# Mutating a nanobody against a bacterial DUF5615 domain-containing protein

Target, the DUF5615 domain-containing protein: MRVLFDQGTPAPLREHLPGCEVRTAFEMGWSRLKNGELLAMADHDFDVLVTTDQNLRYQQNLTGRKTALLILPTTSWPRLRSRVADIAAALGGMKAGDYLELP

Starting nanobody, numbered sequentially along its chain: QVQLQESGGGLVQAGGSLRLSCAASGRTFLVPSMGWFRQAPGKEREFVAAVDLKSGSTYYADSVKGRFTISRDNAKNTVFLQMNSLKPEDTAVYYCAGIKRITGLENDELYSYWGKGTQVTVSS

The predicted pose of the binder on its target:
Amino acid sequence: MRVLFDQGTPAPLREHLPGCEVRTAFEMGWSRLKNGELLAMADHDFDVLVTTDQNLRYQQNLTGRKTALLILPTTSWPRLRSRVADIAAALGGMKAGDYLELP
Amino acid sequence: QVQLQESGGGLVQAGGSLRLSCAASGRTFLVPSMGWFRQAPGKEREFVAAVDLKSGSTYYADSVKGRFTISRDNAKNTVFLQMNSLKPEDTAVYYCAGIKRITGLENDELYSYWGKGTQVTVSS
């Protein structure tokens, strides 16, 4: 599974996602893209975009997008570290065009 | 990972009302939206109504607009379908379903979780 992290997604999370090939927006040279632009770029090469931008549900036409979206509740790695089992469960079941928010 | 259980089906006279419930259990964050579908004997399953559980946005098939209302109680992980002004053509098995999306909610092929269904029979 090819997974893209936006700038707000804590990089240490990648070490807790076995079976995921993770890249960050920084590693891709996409650090300046807004999340709508990032999602459009991700549609070519990624299965899932992991982001903390909860406004995406209101700002983007998600119909027809291939890249799935997982929305995280916080940018805080310490808070997300306790949630890695839920994150892995969400990712493991995601299909093209899926949209999930971790509460 | 998510189980859906419908209740509230039964026999009702034309013009009457009925309220269906669907309780979700398990990892319910995996279901951002829920919907109702129905299937009459010899017919294809059809979309009835859906709700985005976080925003509260609702969607209805044209055949039920103004008569049916979908609602949710997120504290109980439950979705309801209030069916008013029932007609004999509303007779069907009604299915609750859960989807991992907030778009395309009318397309039954995109739904991941399904209840067993509850019979609604509207007598003339």

All structures and effects described here are computed, not measured, and real binding may differ.

1. The first variant carries K100W in the binder's CDR3. K100 lies against target D98 and L100, hydrogen-bonds to the backbone of target G93, and pairs backbone to backbone with target Y99. Upon this mutation, the complex is predicted to form far less readily. No reliable binding arrangement emerges, perhaps because a rigid indole cannot fit where a flexible lysine does. The starting sequence remains the working design.

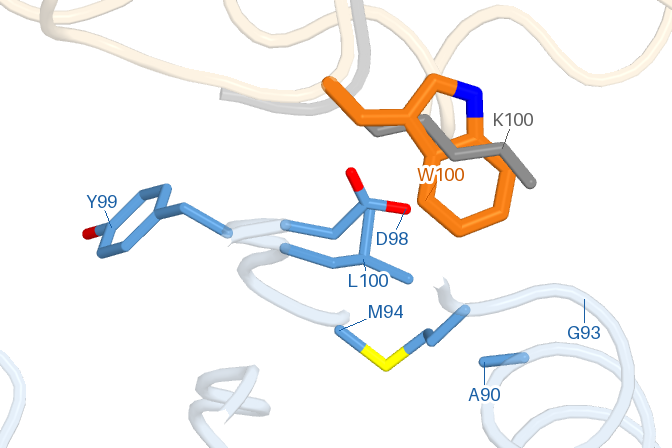
K100W near target G93, D98, Y99 and L100, with the old side chain gray, the new one orange and target residues blue. Throughout, dashed lines are the polar contacts of just the one model drawn; the text goes by what most predictions agree on, which may be fewer bonds.

2. F29W and T103N come together. F29, in CDR1, rests on target D86, L102 and P103, while T103, in CDR3, only grazes target L62 and T63. Introducing both is expected to leave binding about intact. W29 keeps the same partners and takes over target A90 from binder L30, and N103 stays peripheral. The site appears to have room for a larger ring, but neither mutation is kept.

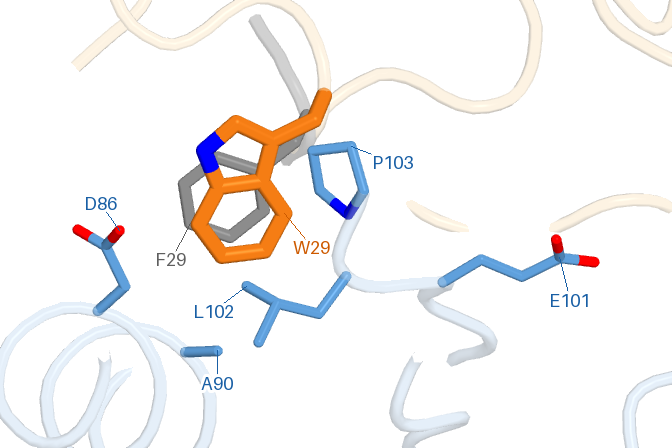
F29W with target D86, A90, L102 and P103.

3. R27P replaces a CDR1 arginine that brushes target A85, D86 and A89. Assuming the binder acquires it, the modelled complex is about as stable as before. P27 has no lasting contact, and small gains and losses elsewhere seem to cancel. The arginine probably contributes little at this stage, and the working design is unchanged.

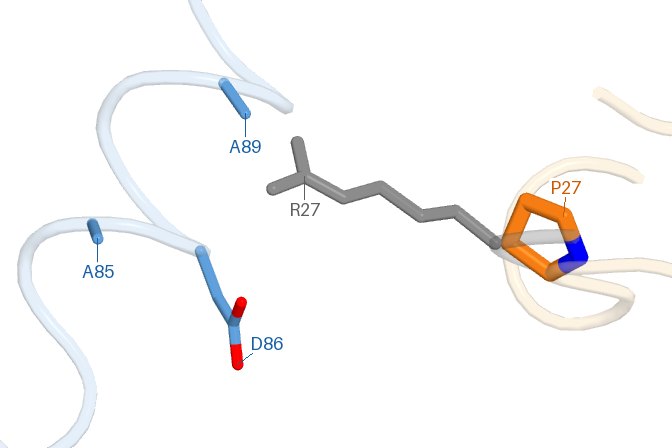
R27P beside target A85, D86 and A89.

4. This variant combines D52V and R101F. D52, in CDR2, forms a salt bridge with target R57; R101, in CDR3, lies on target G97 and hydrogen-bonds to its backbone. If both are introduced, the predicted verdict is severe impairment, and the binder's placement becomes uncertain. Neither hydrophobic side chain can supply the original polar interaction, but either could be responsible. Both are dropped.

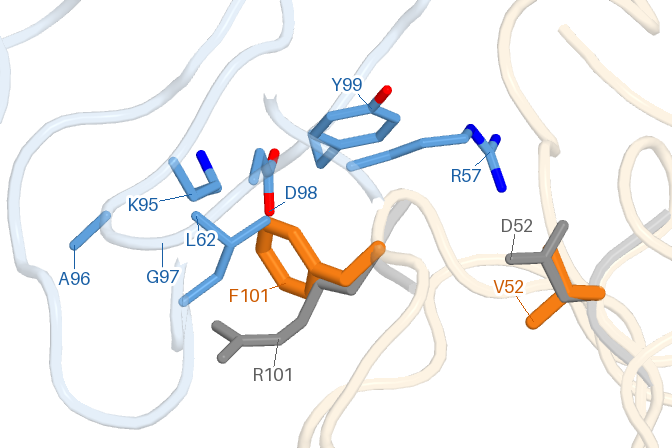
R101F and D52V laid onto the earlier design's pose, with target R57, G97 and D98.

5. K100F puts a phenyl ring in place of the lysine that runs along target D98 and L100. Under this mutation, predicted affinity moves sharply downward, with no dependable model of the complex. As with tryptophan, a broad ring may disturb the backbone pairing with target Y99. The lysine stays.

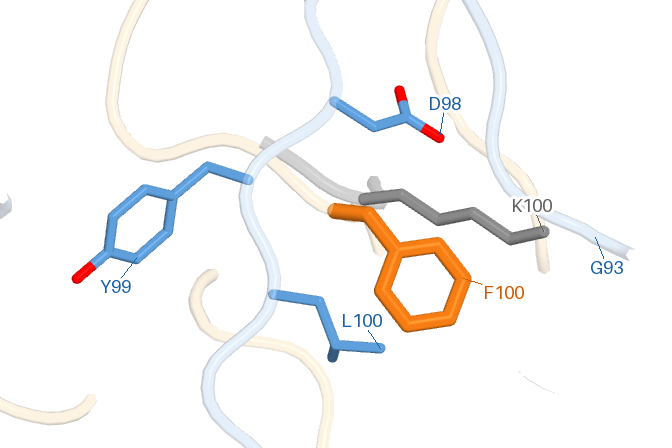
K100F among target G93, D98, Y99 and L100.

6. R27K and K100Y change the arginine near target D86 and the lysine on target D98 and L100. Upon these mutations, the complex is expected to form less readily, and its geometry is unresolved. The tyrosine is the likelier cause, since other rings at 100 fare poorly and position 27 accepts even proline. The pair is set aside.

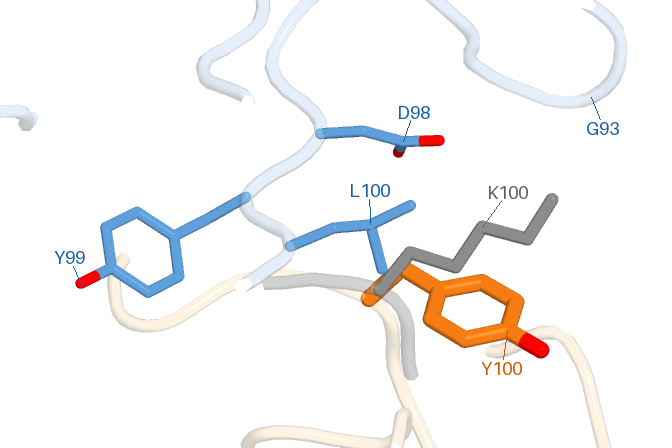
K100Y among target G93, D98, Y99 and L100.

7. S55I alters a CDR2 serine at the fringe of target R57, and R101W replaces the arginine bonded to target G97. Introducing them is predicted to lower binding greatly, leaving no trustworthy arrangement. A ring at 101 may suit this target loop poorly, although the isoleucine cannot be cleared of blame. Neither is retained.

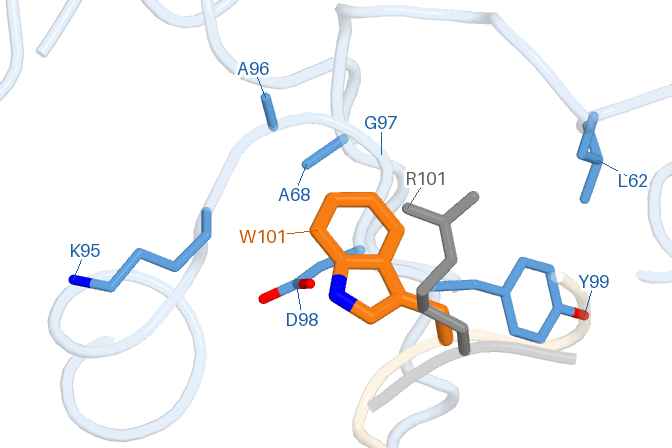
R101W laid onto the earlier design's pose, near target A96, G97, D98 and Y99.

8. P32L changes the CDR1 proline that sits against target L100. Assuming the binder acquires leucine here, the complex is predicted to be much less stable. The binder finds no settled position. Although leucine is also hydrophobic, it projects farther and frees the backbone, so proline's compactness or rigidity probably matters. P32 stays.

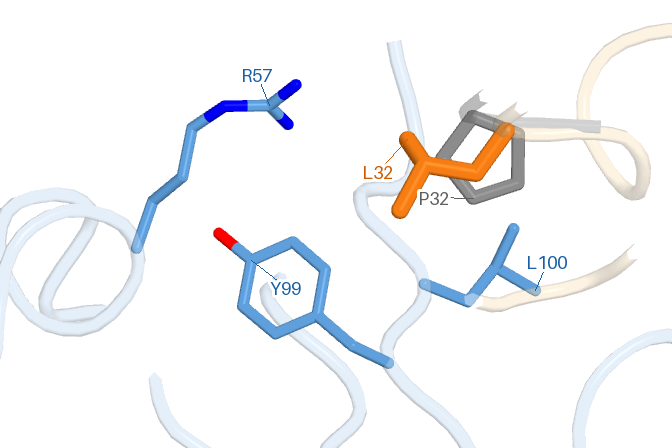
P32L near target R57, Y99 and L100.

9. F29S substitutes a small polar side chain for the ring on target D86, L102 and P103. If it is introduced, the computed verdict is major impairment, with no credible docking. Given that tryptophan is tolerated, this patch seems to need a large nonpolar surface to cover it. F29 is retained.

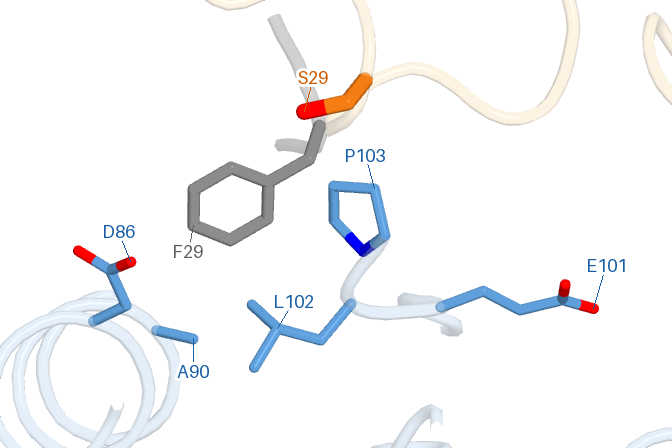
F29S with target D86, A90, L102 and P103.

10. R101K and I102A change adjacent CDR3 residues. R101 contacts target G97, and I102 nestles against target R57, L62 and Y99. Under the pair, expected affinity moves far downward, and no clear complex emerges. Alanine offers little packing surface and lysine has fewer hydrogen-bond donors than arginine, but their effects cannot be separated. Both are discarded.

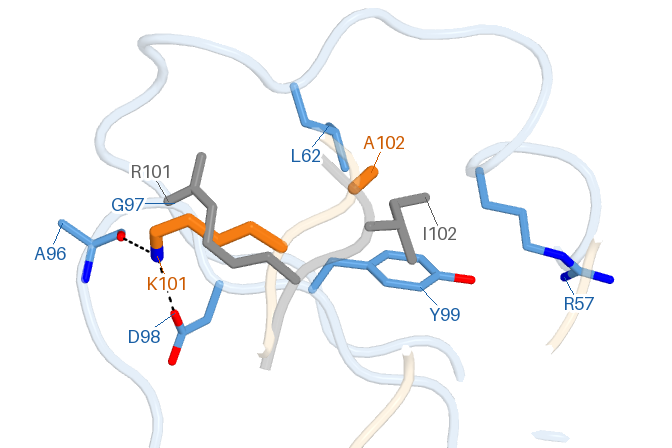
R101K and I102A with target R57, L62, G97 and Y99.

11. D52Y replaces the aspartate paired with target R57. Upon this mutation, the modelled complex forms less readily. Y52 only skims target R57 and E101, and binder K54 stops packing against R57. New bonds from binder R27 to target D86 and binder R101 to target A96 apparently do not compensate for the lost salt bridge and packing. D52 stays.

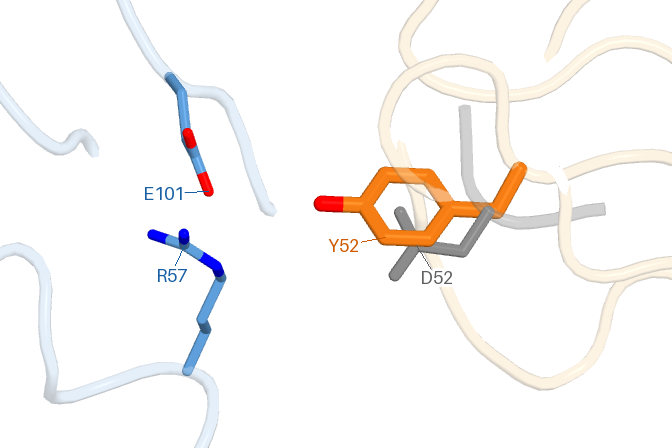
D52Y beside target R57 and E101.

12. K100R lengthens the basic side chain that bonds to target G93 and lies along target D98 and L100. Introducing it is predicted to raise binding. R100 preserves that packing and the Y99 backbone pairing, rests on G93, hydrogen-bonds to the backbone of target A90, and forms a salt bridge with D98. Elsewhere, binder R27 pairs with target D86, binder R101 bonds to target A96, and binder T103 meets target L62. The guanidinium group probably helps by reaching several polar partners from a slender stalk. This variant becomes the working design.

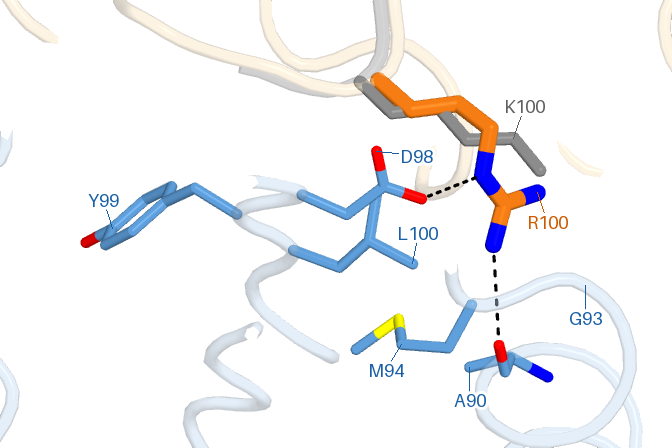
K100R with target A90, G93, D98, Y99 and L100.

13. R101K is now made alone, changing the arginine that lies on target G97 and bonds to the A96 backbone. Assuming the binder acquires it, the complex is expected to be less stable. K101 keeps both contacts and even adds a salt bridge with target D98, so the contacts do not explain the decline. R101 is kept.

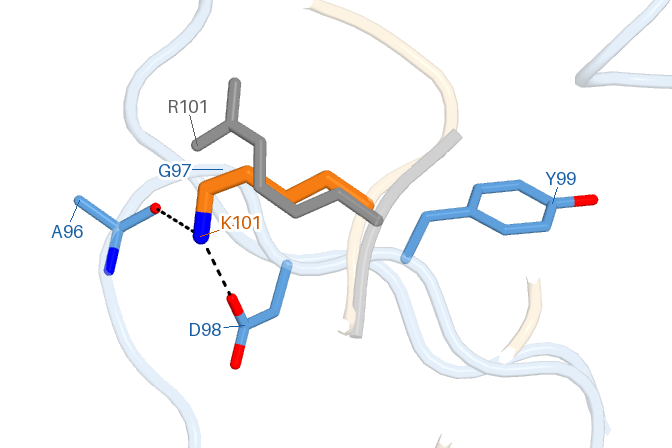
R101K near target A96, G97 and D98.

14. D52T and R100K replace the residues forming salt bridges with target R57 and D98, respectively. If both are introduced, the predicted verdict is impairment. T52 makes no persistent contact, and K100 keeps only its packing on target D98 and L100 and the Y99 pairing. Binder I102 and T103 also lose touch with target R57 and L62, respectively. Each substitution plausibly costs something, and the working design stands.

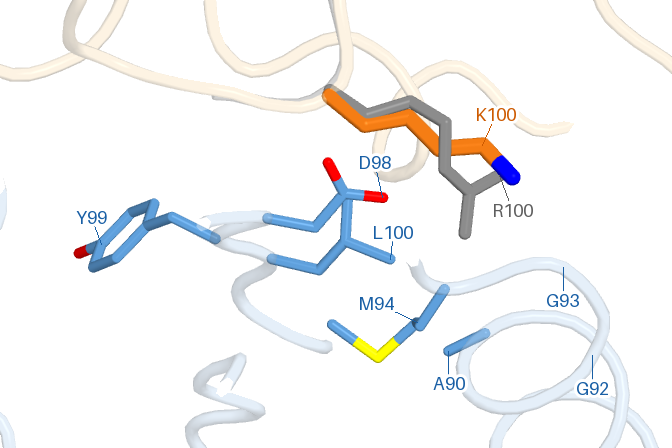
R100K with target A90, G93, D98, Y99 and L100.

15. R100A and I102H come together. R100 engages target A90, G93 and D98 through L100; I102 touches target R57, L62 and Y99. Under these mutations, predicted affinity moves upward. A100 retains the Y99 backbone pairing and packing on D98 and L100, while H102 rests on Y99 alone. Binder R27 and F29 add packing on target D86 and A90, respectively, and binder E109 gains a backbone hydrogen bond to target K95. The salt bridge from binder D52 to target R57 disappears, as does packing by binder K54 and T103. The binder may be settling into a better fit, though neither mutation can be credited alone. Both enter the working design.

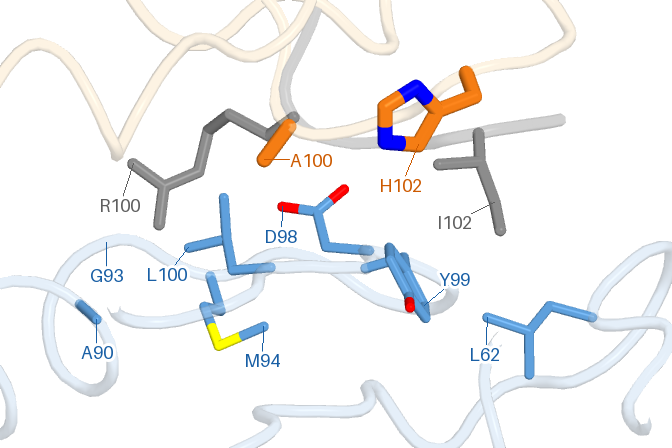
R100A and I102H with target L62, D98, Y99 and L100.

16. A100Y and R101Y replace the alanine paired with target Y99 and the arginine that contacts target A96 and G97 and now forms a salt bridge with D98. Upon these mutations, the complex is predicted to form far less readily. Y100 bonds to target A90 and packs widely, including on G93 and M94. However, the Y99 backbone pairing passes to Y101, which loses the arginine's contacts, and binder F29 leaves A90. The rings may push CDR3 out of register, a cost that extra packing does not repay. Neither is kept.

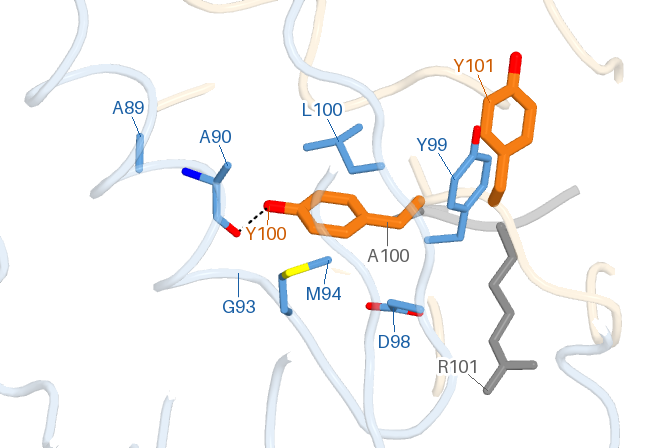
A100Y and R101Y with target A90, G93, M94, D98, Y99 and L100.

The best design is variant 15, which differs from the start by K100A and I102H. Its predicted binding is far better, and its interface is modelled with moderate confidence.

Final sequence: QVQLQESGGGLVQAGGSLRLSCAASGRTFLVPSMGWFRQAPGKEREFVAAVDLKSGSTYYADSVKGRFTISRDNAKNTVFLQMNSLKPEDTAVYYCAGIARHTGLENDELYSYWGKGTQVTVSS

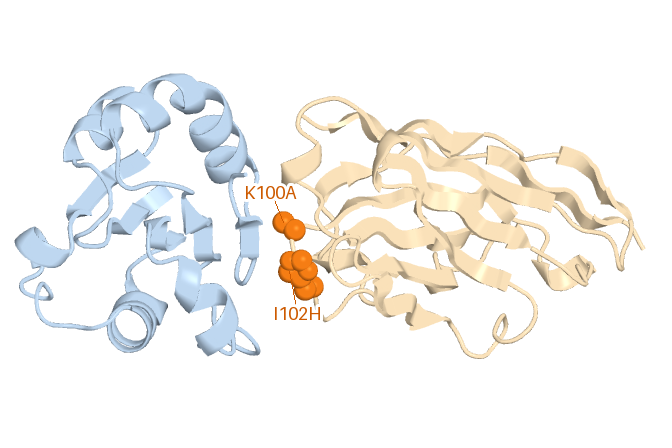
The final complex, with the target pale blue, the binder pale orange and the side chains that differ from the start as orange spheres.

The predictions favor a binder whose position 100 pairs backbone to backbone with target Y99 and packs on target D98 and L100. Arginine serves there, as does alanine when accompanied by histidine at 102, which lies on target Y99. Arginine is preferred over lysine at binder 101, facing target A96 through D98. In CDR1, the predictions favor a large aromatic at 29, covering target D86, A90, L102 and P103, and proline at 32 against target L100.

Around this core, binder R27 and K54 form salt bridges with target D86 and E101, although position 27 tolerates proline in the starting design. Aspartate fares best among the residues tried at 52, even though its salt bridge is absent from the final model. The changes to avoid are serine at 29, leucine at 32, and aromatic rings at 100 or 101, the last tested only alongside other mutations.